Biochemist: What are the two sequences?

Structural biologist: The target is an OmpR family DNA-binding response regulator from Aurantimonadaceae, possibly just one domain of it: MVNGKGLAGKKVLVVEDEFLVALDLETELEEYGADVTCVSTLSQAKGIAERGGFDAAVLDLNLHGEPSYPVADLLRDRSVPFLFHTGQGEKSDLMRRYPGVVVCNKPCDGQRLAANLRDVIERN

The starting design is a 66-residue minibinder: SPPFAEEIEEIEALNRELRSRGLHGAADFFENLGRRALRLSNITDAKRRERLRAIRSAQRRVLAAQ

Here is the predicted structure of the unmutated complex.
């Protein structure tokens, strides 16, 4: 359960190539107290994830037609928890590649997203 | 003058332009985000200004796509 400022003090990376979706996600997570950094390309996401300092990440699978697996792999190798926020029909492939990964299929409301983020942070 | 008046005025002007082009859904979306940005608690003035300027940037991108 995420109540009020459930992500207060947490640094969250959002990787999303649709700028209106990114702006909405950023606003939603900030309402739960998160310090959000948004990037929109695979190259940007890899660069900023390499610098570190994130408590968790929200990943869209498809970034300008390319899968976000290289970012997910980098986060996994650094023990940074993440979840996928992505479209229908991708969940079983993602869970095969990343056992136990959280997948929020669009549409996923902000309360559920914030709760899932808190859960993956706490299990880490 | 009220805090963030320049940023608010810029957002409102861009929303009027969006509505004049019939993009009422987009204008409603940005109006909602602006309201939420002004209500964010426990953030610095610099961070709030950054959020308002991100809204303006997104409005300009929508207008440019027309």
């Amino acid at each position: 359960m995420v109540n009020g400022k459930g992500l207060a003090g947490k640094k969250v990376l959002v990787v999303e190539d649709e700028f209106l979706v990114a702006l909405d996600l950023e606003t939603e997570l900030e309402e739960y107290g998160a310090d959000v950094t948004c990037v929109s390309t695979l190259s940007q996401a890899k660069g900023i994830a390499e610098r570190g300092g994130f408590d968790a990440a929200v990943l869209d699978l498809n970034l300008h037609g390319e899968p976000s697996y290289p970012v997910a792999d980098l986060l996994r190798d650094r023990s940074v928890p993440f979840l996928f926020h992505t479209g229908q029909g991708e969940k079983s492939d993602l869970m095969r590649r990343y056992p136990g990964v959280v997948v929020c299929n669009k549409p996923c409301d902000g309360q559920r997203l914030a709760a899932n983020l808190r859960d993956v942070i706490e299990r880490n | 003058s009220p805090p963030f008046a320049e940023e608010i005025e810029e957002i409102e002007a861009l929303n009027r332009e969006l509505r004049s082009r019939g993009l009422h859904g987009a204008a409603d979306f940005f109006e909602n985000l602006g309201r939420r940005a002004l209500r964010l608690s426990n953030i610095t003035d610099a961070k709030r200004r950054e959020r308002l300027r991100a809204i303006r940037s997104a409005q300009r991108r929508v207008l440019a796509a027309q």

Biochemist: What does the site look like?

Structural biologist: It is mostly helical. The target's F19, L20 and L23 form a hydrophobic patch, followed by an acidic stretch of D24, E26, E28, E30 and E31 around T27, with K5 on a nearby loop. The binder meets it with helices 2 and 3 and the loop between them. All structures and binding effects here are computed, so they are plausible guesses rather than measurements.

Biochemist: What does A to L at position 58 do?

Structural biologist: Computed binding goes down sharply. The binder's A58, in helix 3, rests against the target's F19, whereas the mutant has no reliable docked arrangement. Leucine probably needs more room than this spot offers. The starting design remains the parent, the best so far, on which each mutant is built.

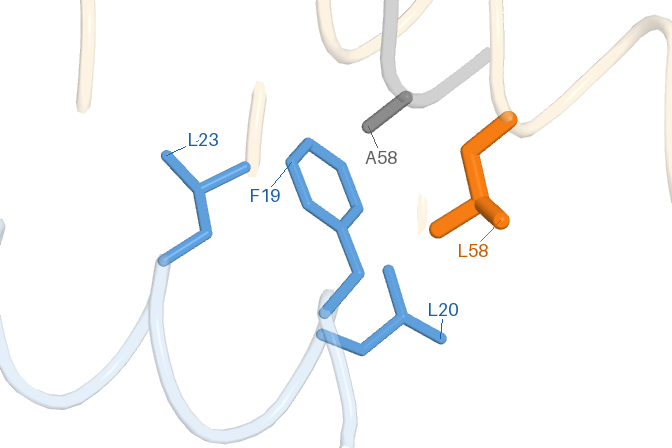
A to L at position 58 near target F19, L20 and L23, with the old side chain gray, the new one orange and target residues blue. Throughout, dashed lines are the polar contacts of just the one model drawn; the text counts only contacts that most of the models share.

Biochemist: What about S to E at position 41 together with K to R at position 47?

Structural biologist: The pair is computed to be favorable, and this mutant becomes the parent. In the binder's loop, a hydrogen bond from S41 to the target's K5 becomes a salt bridge from E41. In helix 3, K47 paired with the target's E30, while R47 pairs with its D35. Both match opposite charges, but since they arrive together, neither can be given the credit.

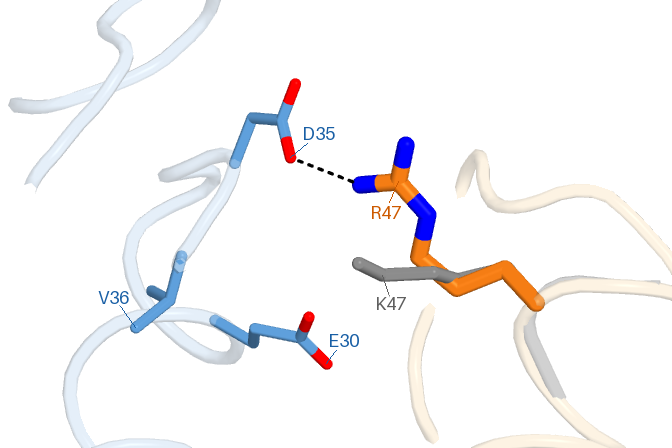
K to R at position 47, with target E30, D35 and V36.

Biochemist: And L to F at position 40?

Structural biologist: That is computed to be strongly unfavorable, so leucine stays. The binder's L40, in the loop, lies against the target's E30 and E31, whose side chains offer some hydrocarbon surface. With phenylalanine, the model cannot place the binder convincingly. A rigid ring may fit there less easily.

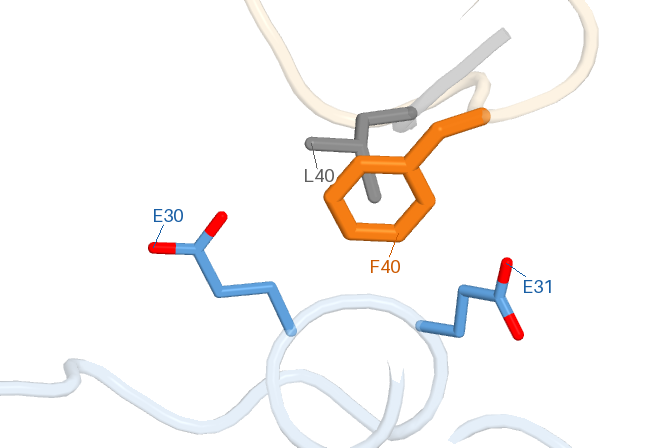
L to F at position 40, with target E30 and E31.

Biochemist: How does A to Y at position 26 fare?

Structural biologist: Computed binding goes up, and the substitution is carried forward. The binder's A26, in helix 2, had no lasting contact with the target. Tyrosine reaches the target's L20, already touched by the binder's F29, F30 and V62, and presumably covers more of that hydrophobic patch.

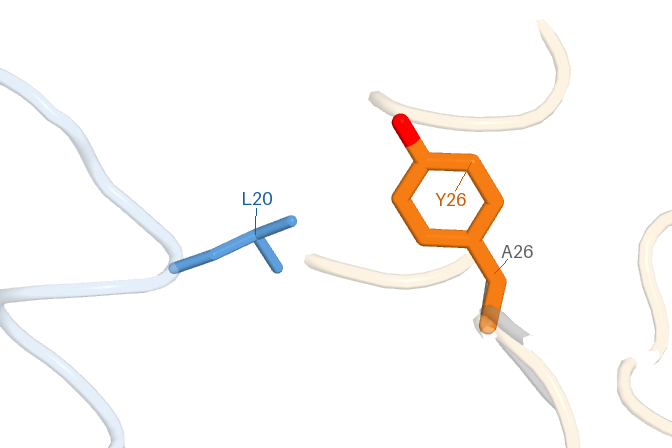
A to Y at position 26, with target L20.

Biochemist: What happens with R to Y at position 51?

Structural biologist: Computed binding goes down steeply, and the parent stands. From helix 3, R51 forms salt bridges with the target's E26 and E30. The mutant yields no dependable complex, plausibly because a neutral ring cannot balance two carboxylates.

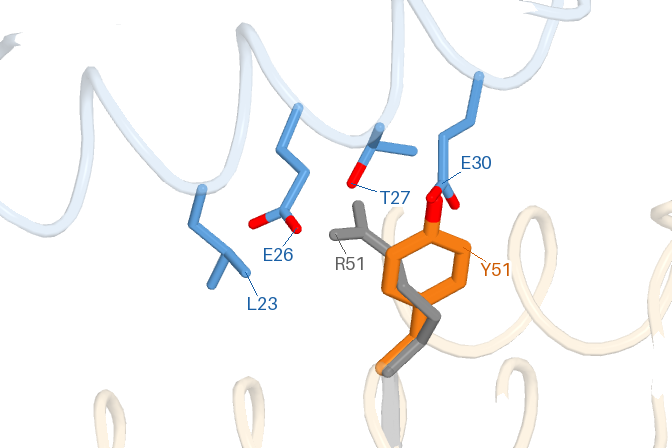
R to Y at position 51, laid onto the parent's pose, with target L23, E26, T27 and E30.

Biochemist: And I to Y at position 55?

Structural biologist: It is computed to be unfavorable and is dropped. In the parent, I55 in helix 3 only grazes the target's L23. Tyrosine packs against L23 and hydrogen-bonds to the target's T27, while the binder's R36 loses its packing against E31. The ring might shift the interface, but the contacts do not clearly explain the decline.

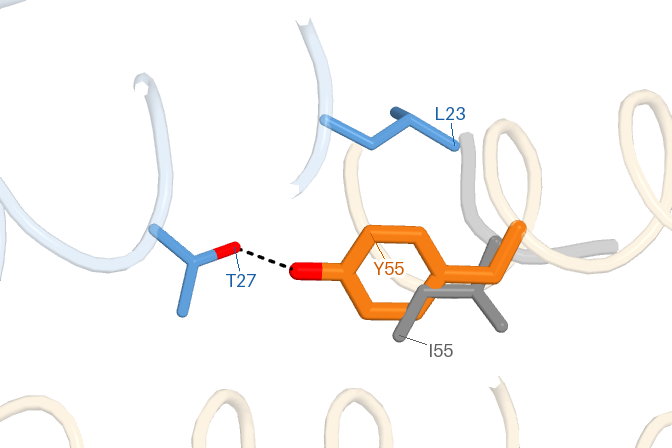
I to Y at position 55, with target L23 and T27.

Biochemist: What about V to I at position 62?

Structural biologist: Computed binding is essentially unchanged, so valine stays. V62, in helix 3, touches the target's F19 and L20, and isoleucine touches only F19. Either branched hydrophobic side chain seems to suit this spot.

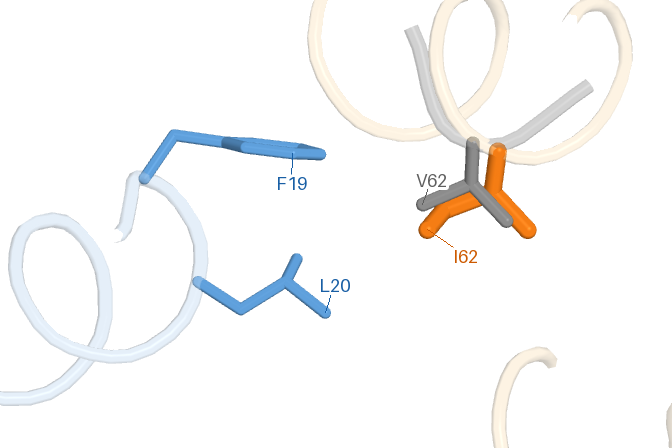
V to I at position 62, with target F19 and L20.

Biochemist: What does R to E at position 61 do?

Structural biologist: Computed binding goes down, and arginine is retained. Both side chains lean from helix 3 onto the target's F19, so the contacts give no explanation. Reversing the charge may be costly near such an acidic target.

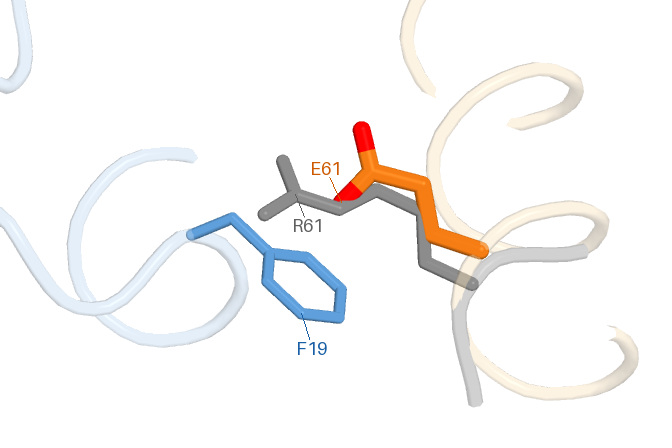
R to E at position 61, with target F19.

Biochemist: How about L to Q at position 40?

Structural biologist: This substitution is computed to be unfavorable and is set aside. Leucine packed against the target's E30 and E31. Glutamine keeps the E31 contact and hydrogen-bonds to the E30 backbone, and the binder's N42 now touches the target's K5. However, the binder's R51 loses its salt bridge to E26, and its R47 loses a hydrogen bond the parent makes to the target's V36 backbone. The new contacts apparently do not repay those losses.

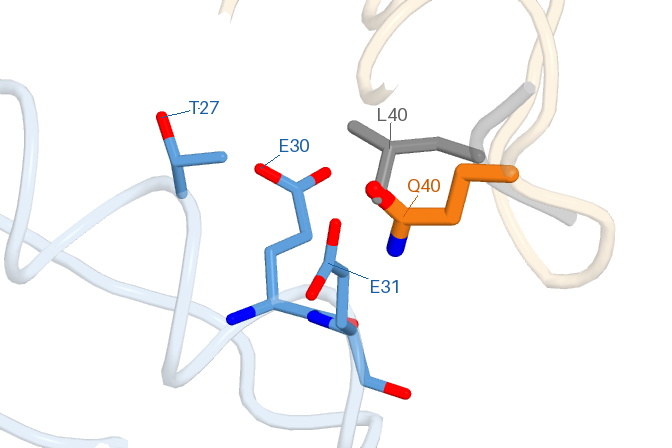
L to Q at position 40, with target T27, E30 and E31.

Biochemist: And G to E at position 25?

Structural biologist: It is computed to be neutral, and the parent keeps glycine. Neither residue at this helix 2 position makes a persistent contact with the target.

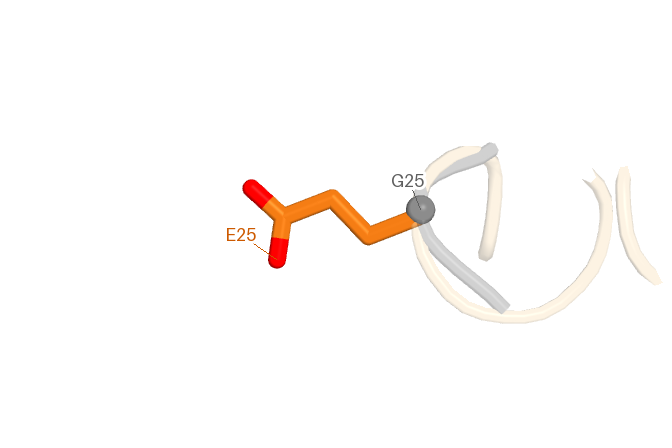
G to E at position 25, with no target residue close enough to draw.

Biochemist: What happens with R to K at position 51?

Structural biologist: Computed binding goes up, making this mutant the parent. Lysine keeps both salt bridges to the target's E26 and E30, adds a hydrogen bond to T27 and packs against E30, although the binder's R47 loses its hydrogen bond to the V36 backbone. Lysine's smaller charged tip may fit better among these residues.

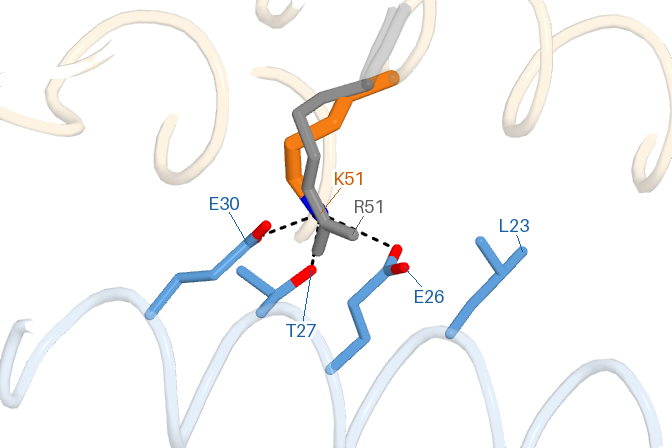
R to K at position 51, with target L23, E26, T27 and E30.

Biochemist: And R to K at position 36?

Structural biologist: Here the exchange is computed to be unfavorable, so arginine stays. From helix 2, R36 bridges the target's D24 and E31 and packs against T27 and E31. Lysine keeps D24 and T27 but trades E31 for E28, while the binder's R39 takes up a salt bridge with E31. Arginine's broad charged group probably spans D24 and E31 better.

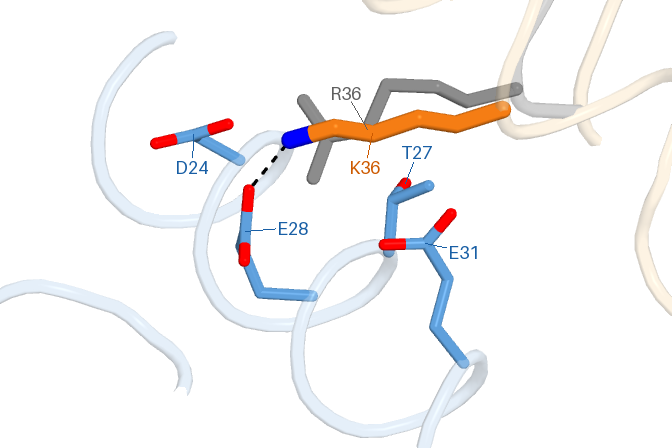
R to K at position 36, with target D24, T27, E28 and E31.

Biochemist: What about K to N at position 51?

Structural biologist: Computed binding goes down heavily, and lysine is kept. The parent's K51 engages the target's E26, T27 and E30, whereas this mutant has no trustworthy placement. Asparagine is polar, but likely lacks the necessary reach and charge.

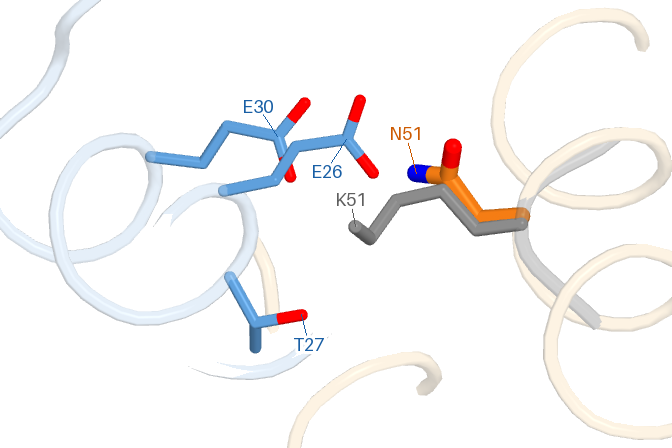
K to N at position 51, laid onto the parent's pose, with target E26, T27 and E30.

Biochemist: How does E to M at position 41 fare?

Structural biologist: Computed binding hardly moves, and E41 stays. Its salt bridge to the target's K5 disappears, and methionine finds no stable partner. That suggests the bridge contributes little in this parent.

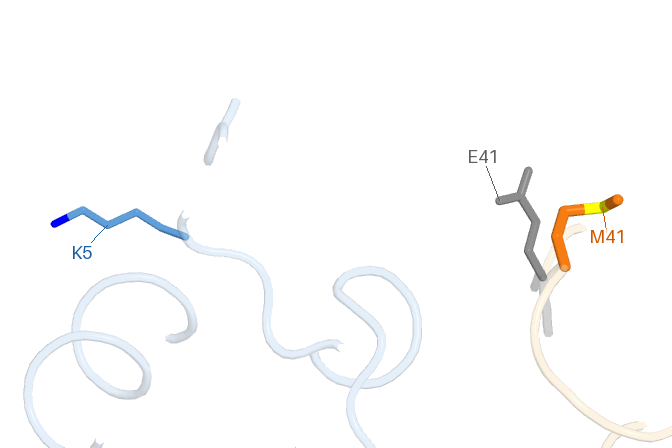
E to M at position 41, with target K5.

Biochemist: What does L to F at position 40 do in the present parent?

Structural biologist: It is again computed to be unfavorable, though less severely, and leucine remains. With the binder's Y26 and K51 now present, the mutant does dock, and its ring adds the target's T27 to leucine's contacts with E30 and E31. The binder's R36 gains a salt bridge to E28, but its E41 loses K5. Since that bridge looked dispensable, an awkward ring fit seems the likelier cause.

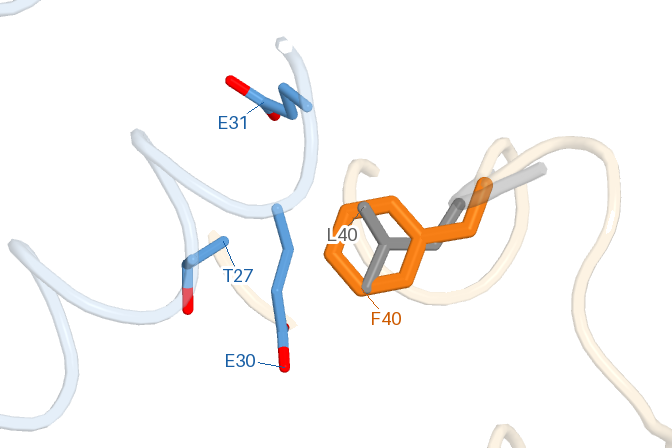
L to F at position 40, with target T27, E30 and E31.

Biochemist: And K to L at position 51?

Structural biologist: The result is computed to be very unfavorable, leaving the parent in place. Leucine cannot replace lysine's salt bridges to the target's E26 and E30 or its hydrogen bond to T27, and no credible complex emerges. Together with tyrosine and asparagine, it points to a need for a long, positive side chain.

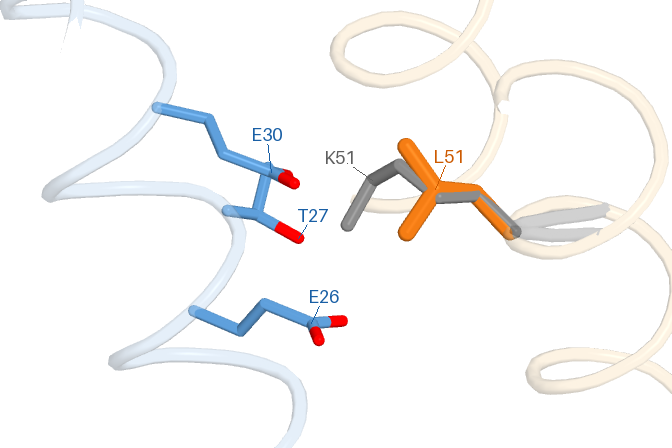
K to L at position 51, laid onto the parent's pose, with target E26, T27 and E30.

Biochemist: Which design is best overall?

Structural biologist: The one carrying Y26, E41, R47 and K51. Its predicted binding is far better than the starting design's, and its interface is confidently modelled: SPPFAEEIEEIEALNRELRSRGLHGYADFFENLGRRALRLENITDARRREKLRAIRSAQRRVLAAQ

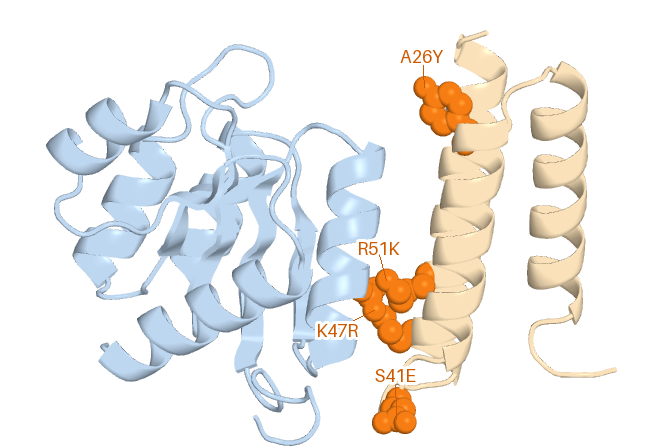
The final complex, with the target pale blue, the binder pale orange and side chains that differ from the start as orange spheres.

Biochemist: So what does this target want from a binder?

Structural biologist: The predictions favor hydrophobic cover for one part of the site and positive charge for the other. The binder's Y26, F29 and F30 gather on the target's L20, while L33 covers L23 and T27, although positions 29, 30 and 33 are never varied. Facing the target's F19, the predictions favor a small A58, arginine at 61, and valine or isoleucine at 62.

Along the acidic stretch, they favor arginine at binder position 36, lysine over arginine at 51, and leucine at 40. In the final model, R47 joins K51 in pairing with the target's E26 and E30. Binder positions 25 and 41 look tolerant.

Above all, the predictions argue against removing the charge at 51, enlarging 58 to leucine or putting phenylalanine at 40. They also disfavor glutamine at 40, lysine at 36, tyrosine at 55 and glutamate at 61.